# Fitting a nanobody to ribosomal protein S23

The site on bacterial 30S ribosomal protein S23 poses a mixed chemical problem. Greasy phenylalanines and a methionine lie among acids, bases and small polar groups, spread over helices and a loop. A binder has to cover the nonpolar surface while leaving the polar groups with partners or access to water.

The target sequence: MYTDFTQMPVWKKGMDIAVDVFFISNSLPRKEDYALTSQIRRSAESISANISEGFGRAETKDKTMFYKFSRGYETKNHLIYGNLVRYFELEKTQIIIAQIERLIHELNKIIKTLESNLPPTSHP

The starting nanobody: QVQLQESGGGLVQAGGSLRLSCAASGSSISRYASTWYRQAPGKQREWVATMNLDGRTGYASSVEGRFTLSRDNAKNTVYLQMNSLKPEDTAVYYCNLGRGRVHYWGQGTQVTVSS

The predicted pose of the binder on its target:
């Protein structure tokens, strides 16, 4: 059992994704500062933020909603768009997307386990 | 440090609407996920709705389509718009602001829906 969210592998992976997104977005033109740059960085950081929030929740339905929101689909969408408009190199984009897909897989396992205990009477 | 005050509850006829407010002081609501719970007499506290850190919302099946979360960062307030109210919505409604292990609770506001 984890005693803190920073010990969770999914939290660590979410943070690694956010860091990688920070660096891939460094090369974006300044016209994107308040568009793609801000949107992709916000969505990527929210992955680990939602995992930490889900960890702290007692109610199973509430907890699973946060883990569902932490799966990084929005970040994956921004990465695909950024590559299609030639802001991001394909290889770097695919590396980050592969990390997101691994994260989704692990979060879906956690969500499935939690949902097997609905309604949320699984709390002590 | 953070304090929450719910308001907007009251008595309303079935089919009516109410808007609950959760005013925060001591910190910005934008730093937290916002959650509404409710508890009817003799029942366990029930999750109603959550707005996550990036403003996306989730709702319990019993209220989806009738209740809407929103927030106003300038007023530091979270809102729960409750439409098409039913007698089974009768409960004390509680606001929660949370981030990780840190959670703040309001005192609750009574909602009573008469048939």
């Amino acid at each position: 059992m984890y005693t803190d969210f920073t010990q969770m592998p999914v939290w660590k992976k979410g943070m690694d994704i956010a860091v990688d997104v920070f660096f891939i977005s460094n090369s974006l033109p300044r016209k994107e500062d308040y568009a793609l740059t801000s949107q992709i960085r916000r969505s990527a950081e929210s992955i680990s933020a939602n995992i930490s929030e889900g960890f702290g929740r007692a109610e199973t339905k509430d907890k699973t909603m946060f883990y569902k929101f932490s799966r990084g689909y929005e970040t994956k969408n921004h990465l695909i768009y950024g590559n299609l408009v030639r802001y991001f190199e394909l290889e770097k984009t695919q590396i980050i997307i592969a990390q997101i897909e691994r994260l989704i897989h692990e979060l879906n396992k956690i969500i499935k386990t939690l949902e097997s205990n609905l309604p949320p009477t699984s709390h002590p | 440090q953070v304090q929450l005050q719910e308001s907007g509850g009251g008595l309303v006829q079935a089919g009516g609407s109410l808007r609950l407010s959760c005013a925060a002081s001591g910190s910005s609501i934008s730093r937290y996920a916002s959650t509404w719970y409710r508890q009817a007499p003799g029942k366990q506290r029930e999750w109603v709705a959550t707005m996550n850190l990036d403003g996306r919302t989730g709702y319990a099946s019993s209220v989806e389509g009738r209740f809407t979360l929103s927030r106003d960062n300038a007023k530091n307030t979270v809102y729960l718009q409750m439409n098409s109210l039913k007698p089974e919505d009768t409960a004390v409604y509680y606001c929660n602001l949370g981030r990780g292990r840190v959670h703040y609770w309001g005192q609750g506001t009574q909602v009573t829906v008469s048939s």

Numbering runs sequentially along each chain, without an antibody scheme. All structures and outcomes here come from computational prediction, with nothing measured at the bench. Each candidate adds mutations to the template, meaning the best design so far, and is compared with it.

## CDR3 and the centre of the site

The first candidate, N96G with G98L, ranks far worse than the starting template. In CDR3, Asn96 only grazes the target's Arg57, and Gly98 lies lightly against its Glu53 and Arg57. The mutant has no reliable docked position, so the cause is uncertain, though leucine may need room that glycine does not.

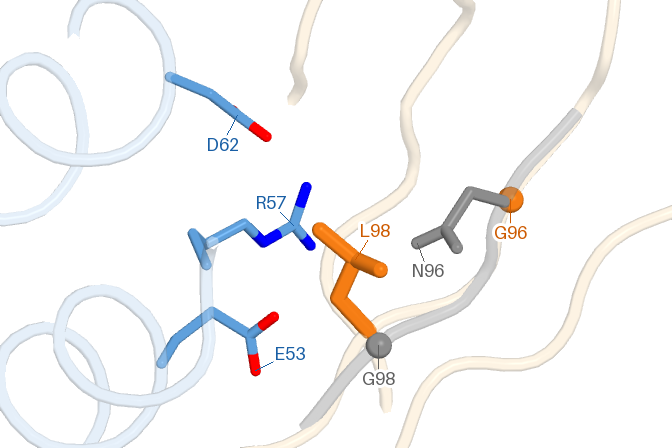
G98L and N96G overlaid on the template's pose near Glu53, Arg57 and Asp62, with old side chains gray, new ones orange and target residues blue. In every panel, a dashed line is a polar contact in that particular model; a bond that most other predictions lack is treated as absent in the text.

Combining A33D, D54Q, G98R and G100S also gives a far poorer predicted binder, with no trustworthy pose. The binder's Ala33 in CDR1 rests against the target's Glu53 and Phe66, unwelcoming company for an acid. Its Asp54 hydrogen bonds to target Ser46, and its Gly100 backbone to Glu53, so several contacts are at risk together.

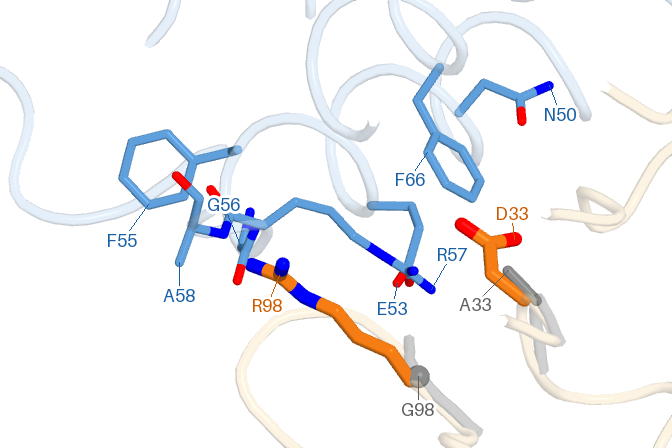
G98R and A33D overlaid on the template's pose near target Glu53, Arg57 and Phe66.

With T50I, R56A, G100Y and R101K, the candidate ranks far worse and cannot be placed with confidence. Isoleucine lacks the hydroxyl that CDR2's Thr50 offers to target Asp62. Alanine cannot reproduce Arg56's contacts with target Phe69 and Glu74. Tyrosine adds bulk to CDR3, while lysine keeps the charge with which Arg101 meets target Asp4. No single culprit can be named.

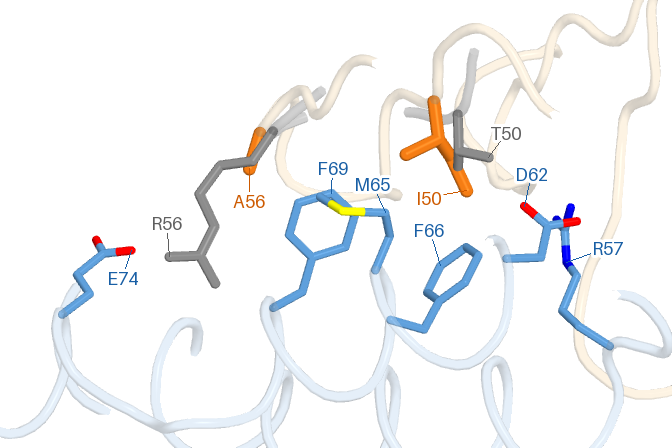
T50I and R56A near target Asp62, Phe66, Phe69 and Glu74.

N96L plus G100A leaves the ranking essentially unchanged, and the template stays. Leu96 brushes target Arg57 just as asparagine does. Ala100 keeps the backbone hydrogen bond to target Glu53 and sets its methyl against Phe5, a sensible nonpolar match that brings no net gain here.

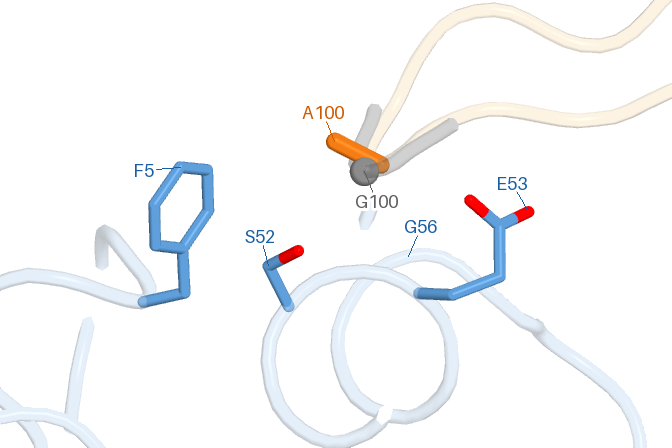
G100A beside target Phe5, Ser52 and Glu53.

## CDR2 and its neighbours

The pair D54N and G58F makes a far poorer predicted binder, without a dependable pose. Asparagine removes the charge from the binder's hydrogen bond partner for target Ser46. Phenylalanine puts a ring where Gly58 just skims the target's Met65 and Phe69. That sounds like a good hydrophobic match, but there may be no space for it.

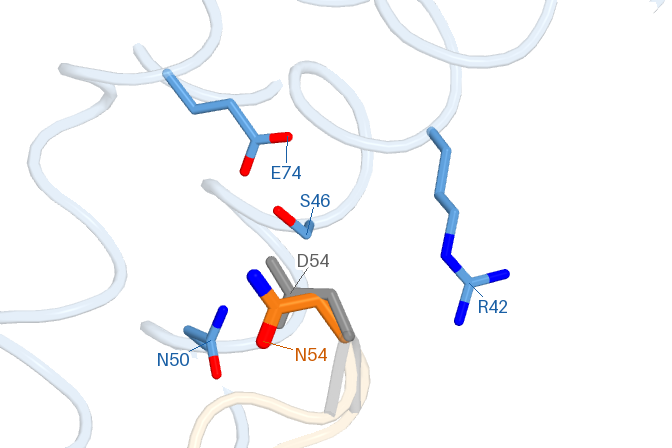
D54N overlaid on the template's pose near target Arg42, Ser46 and Asn50.

Next, T57Q with G98L ranks far worse. The binder's Thr57 makes only glancing contact with target Phe69, and no convincing complex emerges. Every candidate that enlarges Gly98 has now fared badly, which suggests tight quarters near target Glu53 and Arg57, although each carries other mutations.

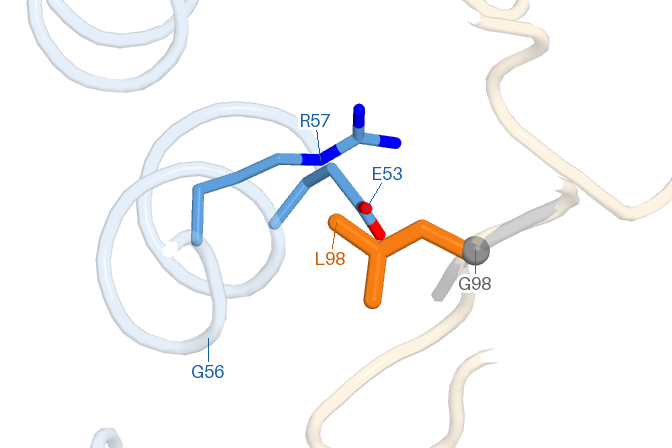
G98L overlaid on the template's pose beside target Glu53, Gly56 and Arg57.

D54Y with R56Q ranks far better and becomes the template. Tyr54 trades the hydrogen bond to target Ser46 for packing across Arg42, Ser46 and Ala49, while the binder's Leu53 leaves Ala49. Gln56 gives up arginine's salt bridge to target Glu74 and its bond to the Phe69 backbone, but still lies against Phe69 and now hydrogen bonds to Asn50. A shorter, neutral amide may fit this partly aromatic surface more comfortably, though the two mutations share the credit.

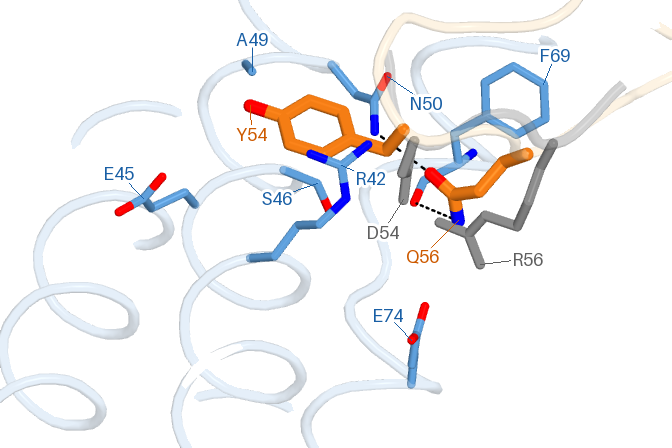
D54Y and R56Q among target Arg42, Ser46, Ala49, Asn50 and Phe69.

A candidate carrying L53A, Y54D, Q56R and T57I is a far poorer predicted binder. Asp54 and Arg56 recover their hydrogen bonds to target Ser46 and the Phe69 backbone, and Arg101 regains its salt bridge to target Asp4. Lost are the tyrosine's packing, the glutamine's bond to Asn50 and Leu53's backbone bond to Arg42, while Ile57 hardly reaches Phe69. Recovering a salt bridge evidently does not guarantee a better design.

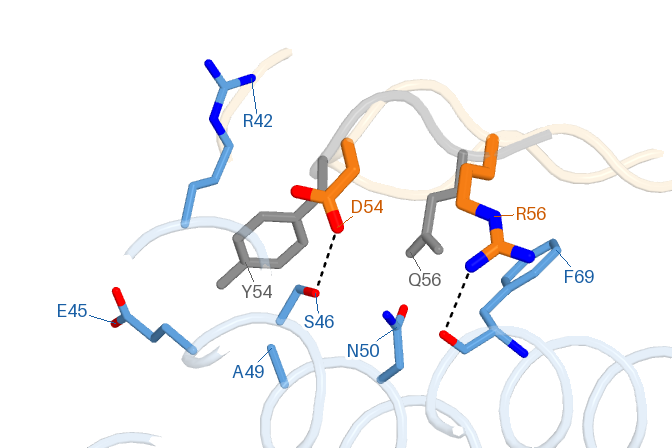
Y54D and Q56R near target Arg42, Ser46, Asn50 and Phe69.

L53W together with G58Y ranks far worse, and the docking becomes uncertain. Leu53 binds target Arg42 through its backbone, so a larger side chain has no obvious job there. Tyr58 is another ring in glycine's place beside target Met65 and Phe69, and crowding is again plausible.

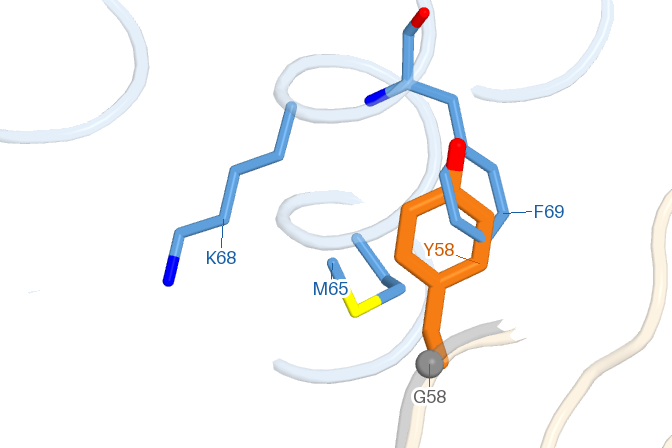
G58Y overlaid on the template's pose near target Met65, Lys68 and Phe69.

## The two flanks of the interface

Y54D, N96L, G100A and R101S together give a better predicted binder, which takes over as template. Asp54 now forms a salt bridge with target Arg42 as well as bonding to Ser46, so the earlier gain does not need tyrosine to persist. Ala100 meets target Phe5, Leu96 grazes Arg57, and Ser101 has no lasting contact, where arginine only brushed Thr3. Elsewhere, the binder's Ala33 settles against target Glu53 and His103 bonds to the Gly56 backbone. Since N96L and G100A were neutral earlier, the benefit may depend on the combination.

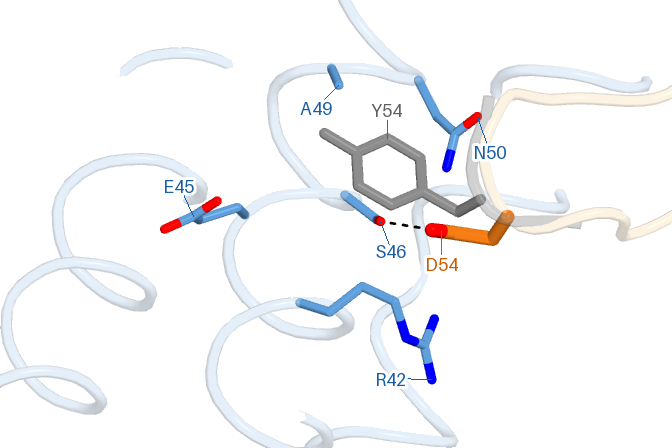
Y54D beside target Arg42, Ser46 and Ala49.

Adding L53A and H103Q produces a candidate that ranks better, and both mutations are carried forward. Neither leucine nor alanine at binder position 53 holds a steady contact. In CDR3, Gln103 keeps histidine's hydrogen bond to the target's Gly56 backbone but drops its packing on Arg57. The gains appear elsewhere: Ser101 bonds to the backbone of target Ser52 and, through its own backbone, to Glu53, while framework Trp47 reaches target Glu59. The smaller side chains may let the binder seat more closely.

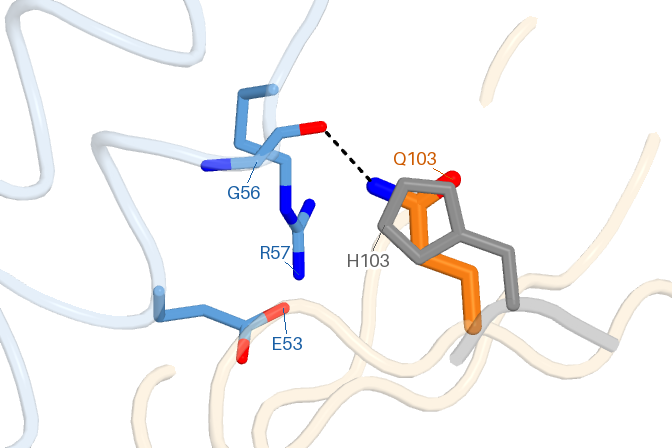
H103Q near target Glu53, Gly56 and Arg57.

D54E with L96N ranks worse. Glutamate keeps the charge, but its extra carbon seems to misplace it: the salt bridge to target Arg42 goes, and it leans on Ser46 and bonds to Asn50 instead. The binder's Asn96 and Tyr37 both gain hydrogen bonds to target Arg57, yet Ala100 loses touch with Phe5.

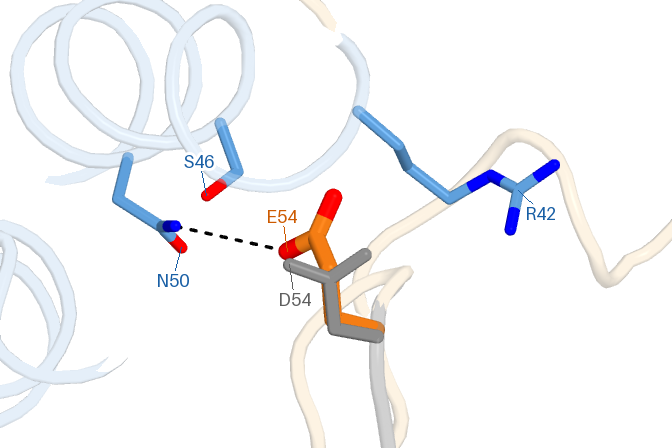
D54E among target Arg42, Ser46 and Asn50.

The candidate with D54N and Q103D is a far poorer predicted binder. Asn54 still bonds to target Ser46 but, being neutral, cannot form the salt bridge with Arg42. Asp103 loses the bond to target Gly56 and brings a negative charge near Glu53, where repulsion is likely. The binder's Trp47 and Thr50 also shed contacts.

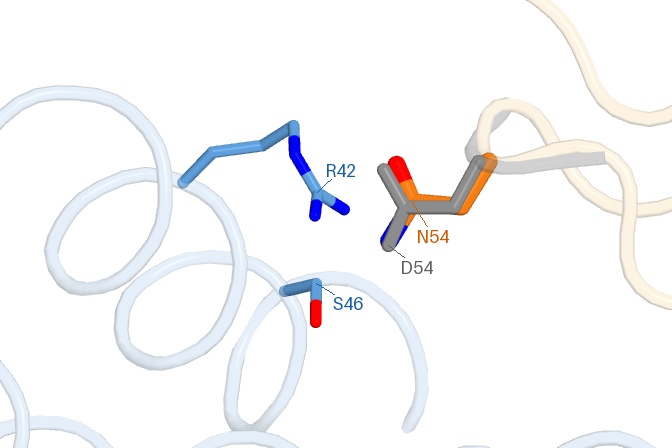
D54N beside target Arg42 and Ser46.

## The CDR3 tip and the surrounding loops

A33P paired with S101G ranks worse. Pro33 keeps alanine's contact with target Phe66 and adds one with Glu53. Gly101, however, loses all that serine provides: packing on target Phe5 and hydrogen bonds to Ser52, Glu53 and Gly56. The binder's Gly98 gains a backbone bond to target Arg57, but Arg99 loses its own to Glu53. A missing hydroxyl and a looser loop could explain the decline.

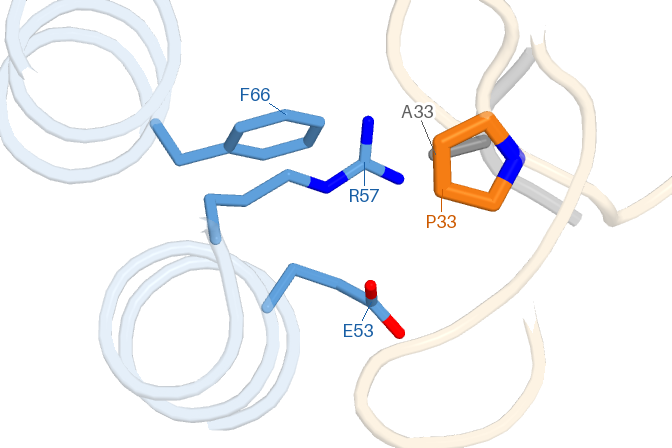
A33P near target Glu53, Arg57 and Phe66.

With N52E and A100L, the result is a far poorer predicted binder that finds no credible pose. CDR2's Asn52 bonds to target Asn50 and lies against Phe69, where a charge could be costly to bury. Leucine may overfill the space that Ala100 occupies beside target Phe5 and Glu53.

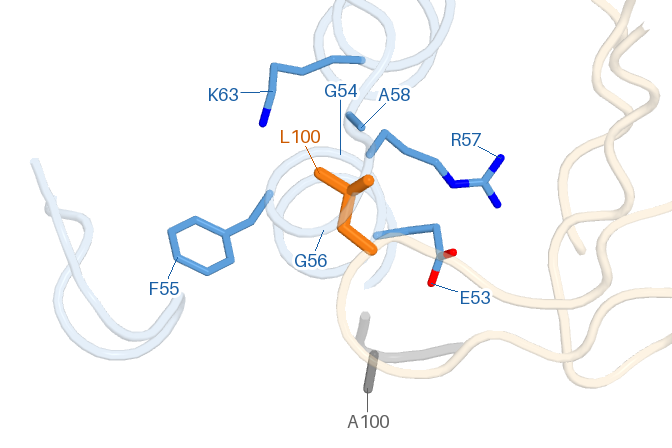
A100L overlaid on the template's pose near target Glu53, Phe55, Gly56 and Arg57.

Reverting L96N and A100G ranks far worse. Binder position 96 grazes target Arg57 either way. Gly100 keeps its backbone bond to target Glu53 but loses Phe5, and neighbouring Arg99 and Ser101 each lose a hydrogen bond. The opposite swap made no difference in the starting design, so its value probably depends on the remodelled loop around it.

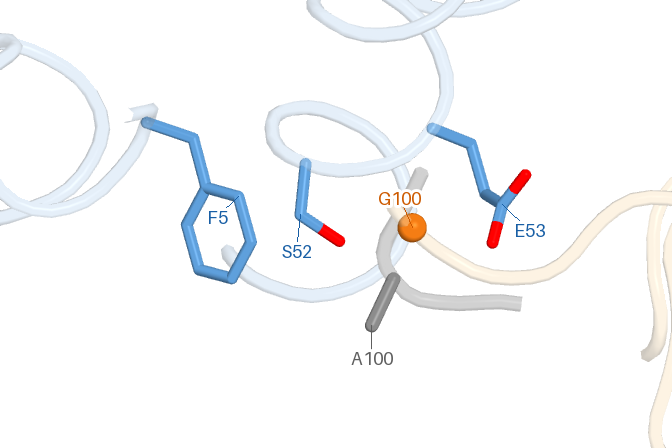
A100G beside target Phe5, Ser52 and Glu53.

Q56R with A100G likewise yields a far poorer predicted binder. Arg56 stays against target Phe69 and adds a bond to its backbone, but Gly100 again loses Phe5, and Ser101 lets go of target Ser52 and Glu53. Both glycine reversions also pull the binder's Thr50 off Phe69. This hints that alanine steadies the interface, though neither candidate tests it alone.

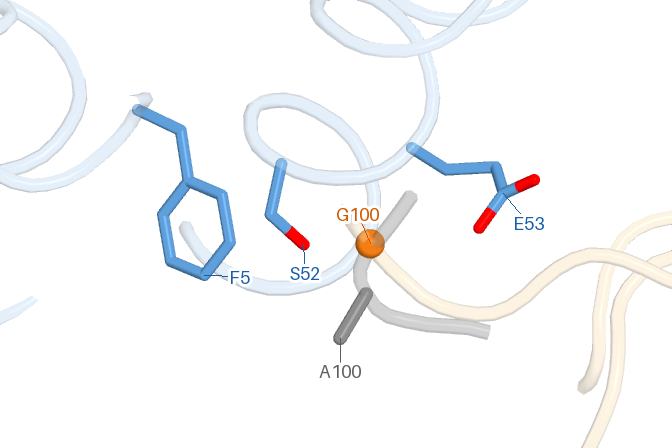
A100G with target Phe5, Ser52 and Glu53.

T35Q combined with S101W ranks far worse, with no well-defined complex. CDR1's Thr35 hydrogen bonds to target Arg57, and the longer glutamine may overshoot. Tryptophan could in principle pack on target Phe5, but it lacks serine's hydroxyl and is probably too large to sit so near the target backbone.

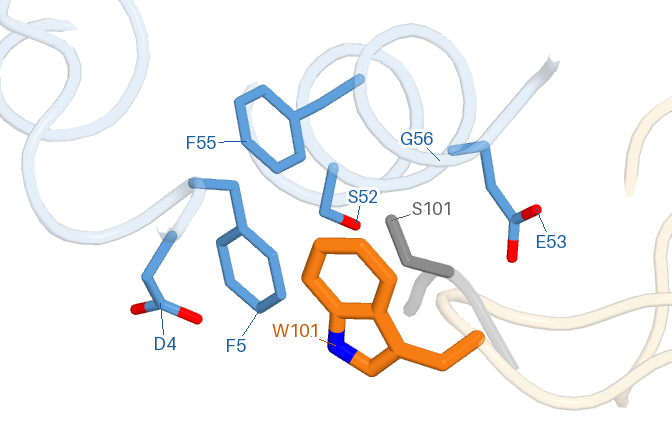
S101W near target Phe5, Ser52, Glu53 and Gly56.

## The whole interface

The best design is the template established by L53A and H103Q: QVQLQESGGGLVQAGGSLRLSCAASGSSISRYASTWYRQAPGKQREWVATMNADGQTGYASSVEGRFTLSRDNAKNTVYLQMNSLKPEDTAVYYCLLGRASVQYWGQGTQVTVSS

It differs from the start by L53A, R56Q, N96L, G100A, R101S and H103Q. It ranks far better than the start and has a confidently predicted interface, though whether it really binds is unknown.

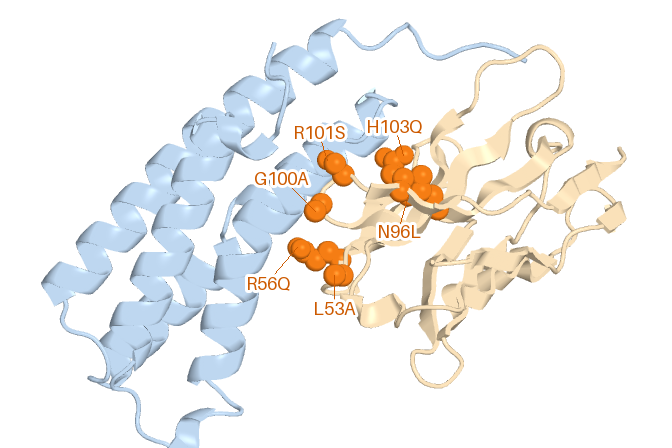
The final complex, with the target pale blue, the binder pale orange and side chains that differ from the start as orange spheres.

The predictions favor a compact CDR3. Alanine at 100 and serine at 101 cover target Phe5, backbone groups from 99 to 101 engage Glu53, and Ser101 and a neutral Gln103 bond to the target backbone. In CDR2 they favor uncharged amides at 52 and 56 against target Phe69, and aspartate at 54 for Arg42 and Ser46, although tyrosine also serves there in an earlier template.

The centre rests on residues kept from the start. Ala33 and Thr50 cover target Phe66, Thr35 bonds to Arg57, and Tyr37, Trp47 and Thr50 surround Asp62, with the tryptophan also covering Lys61 and Met65.

With the caveat that every mutation was tried in company, the predictions argue against bulk at binder positions 58, 98, 100 and 101, acids near target Glu53, and a return to arginine at 56 or glycine at 100 or 101. They favor small nonpolar groups and short polar side chains that fit closely against this surface.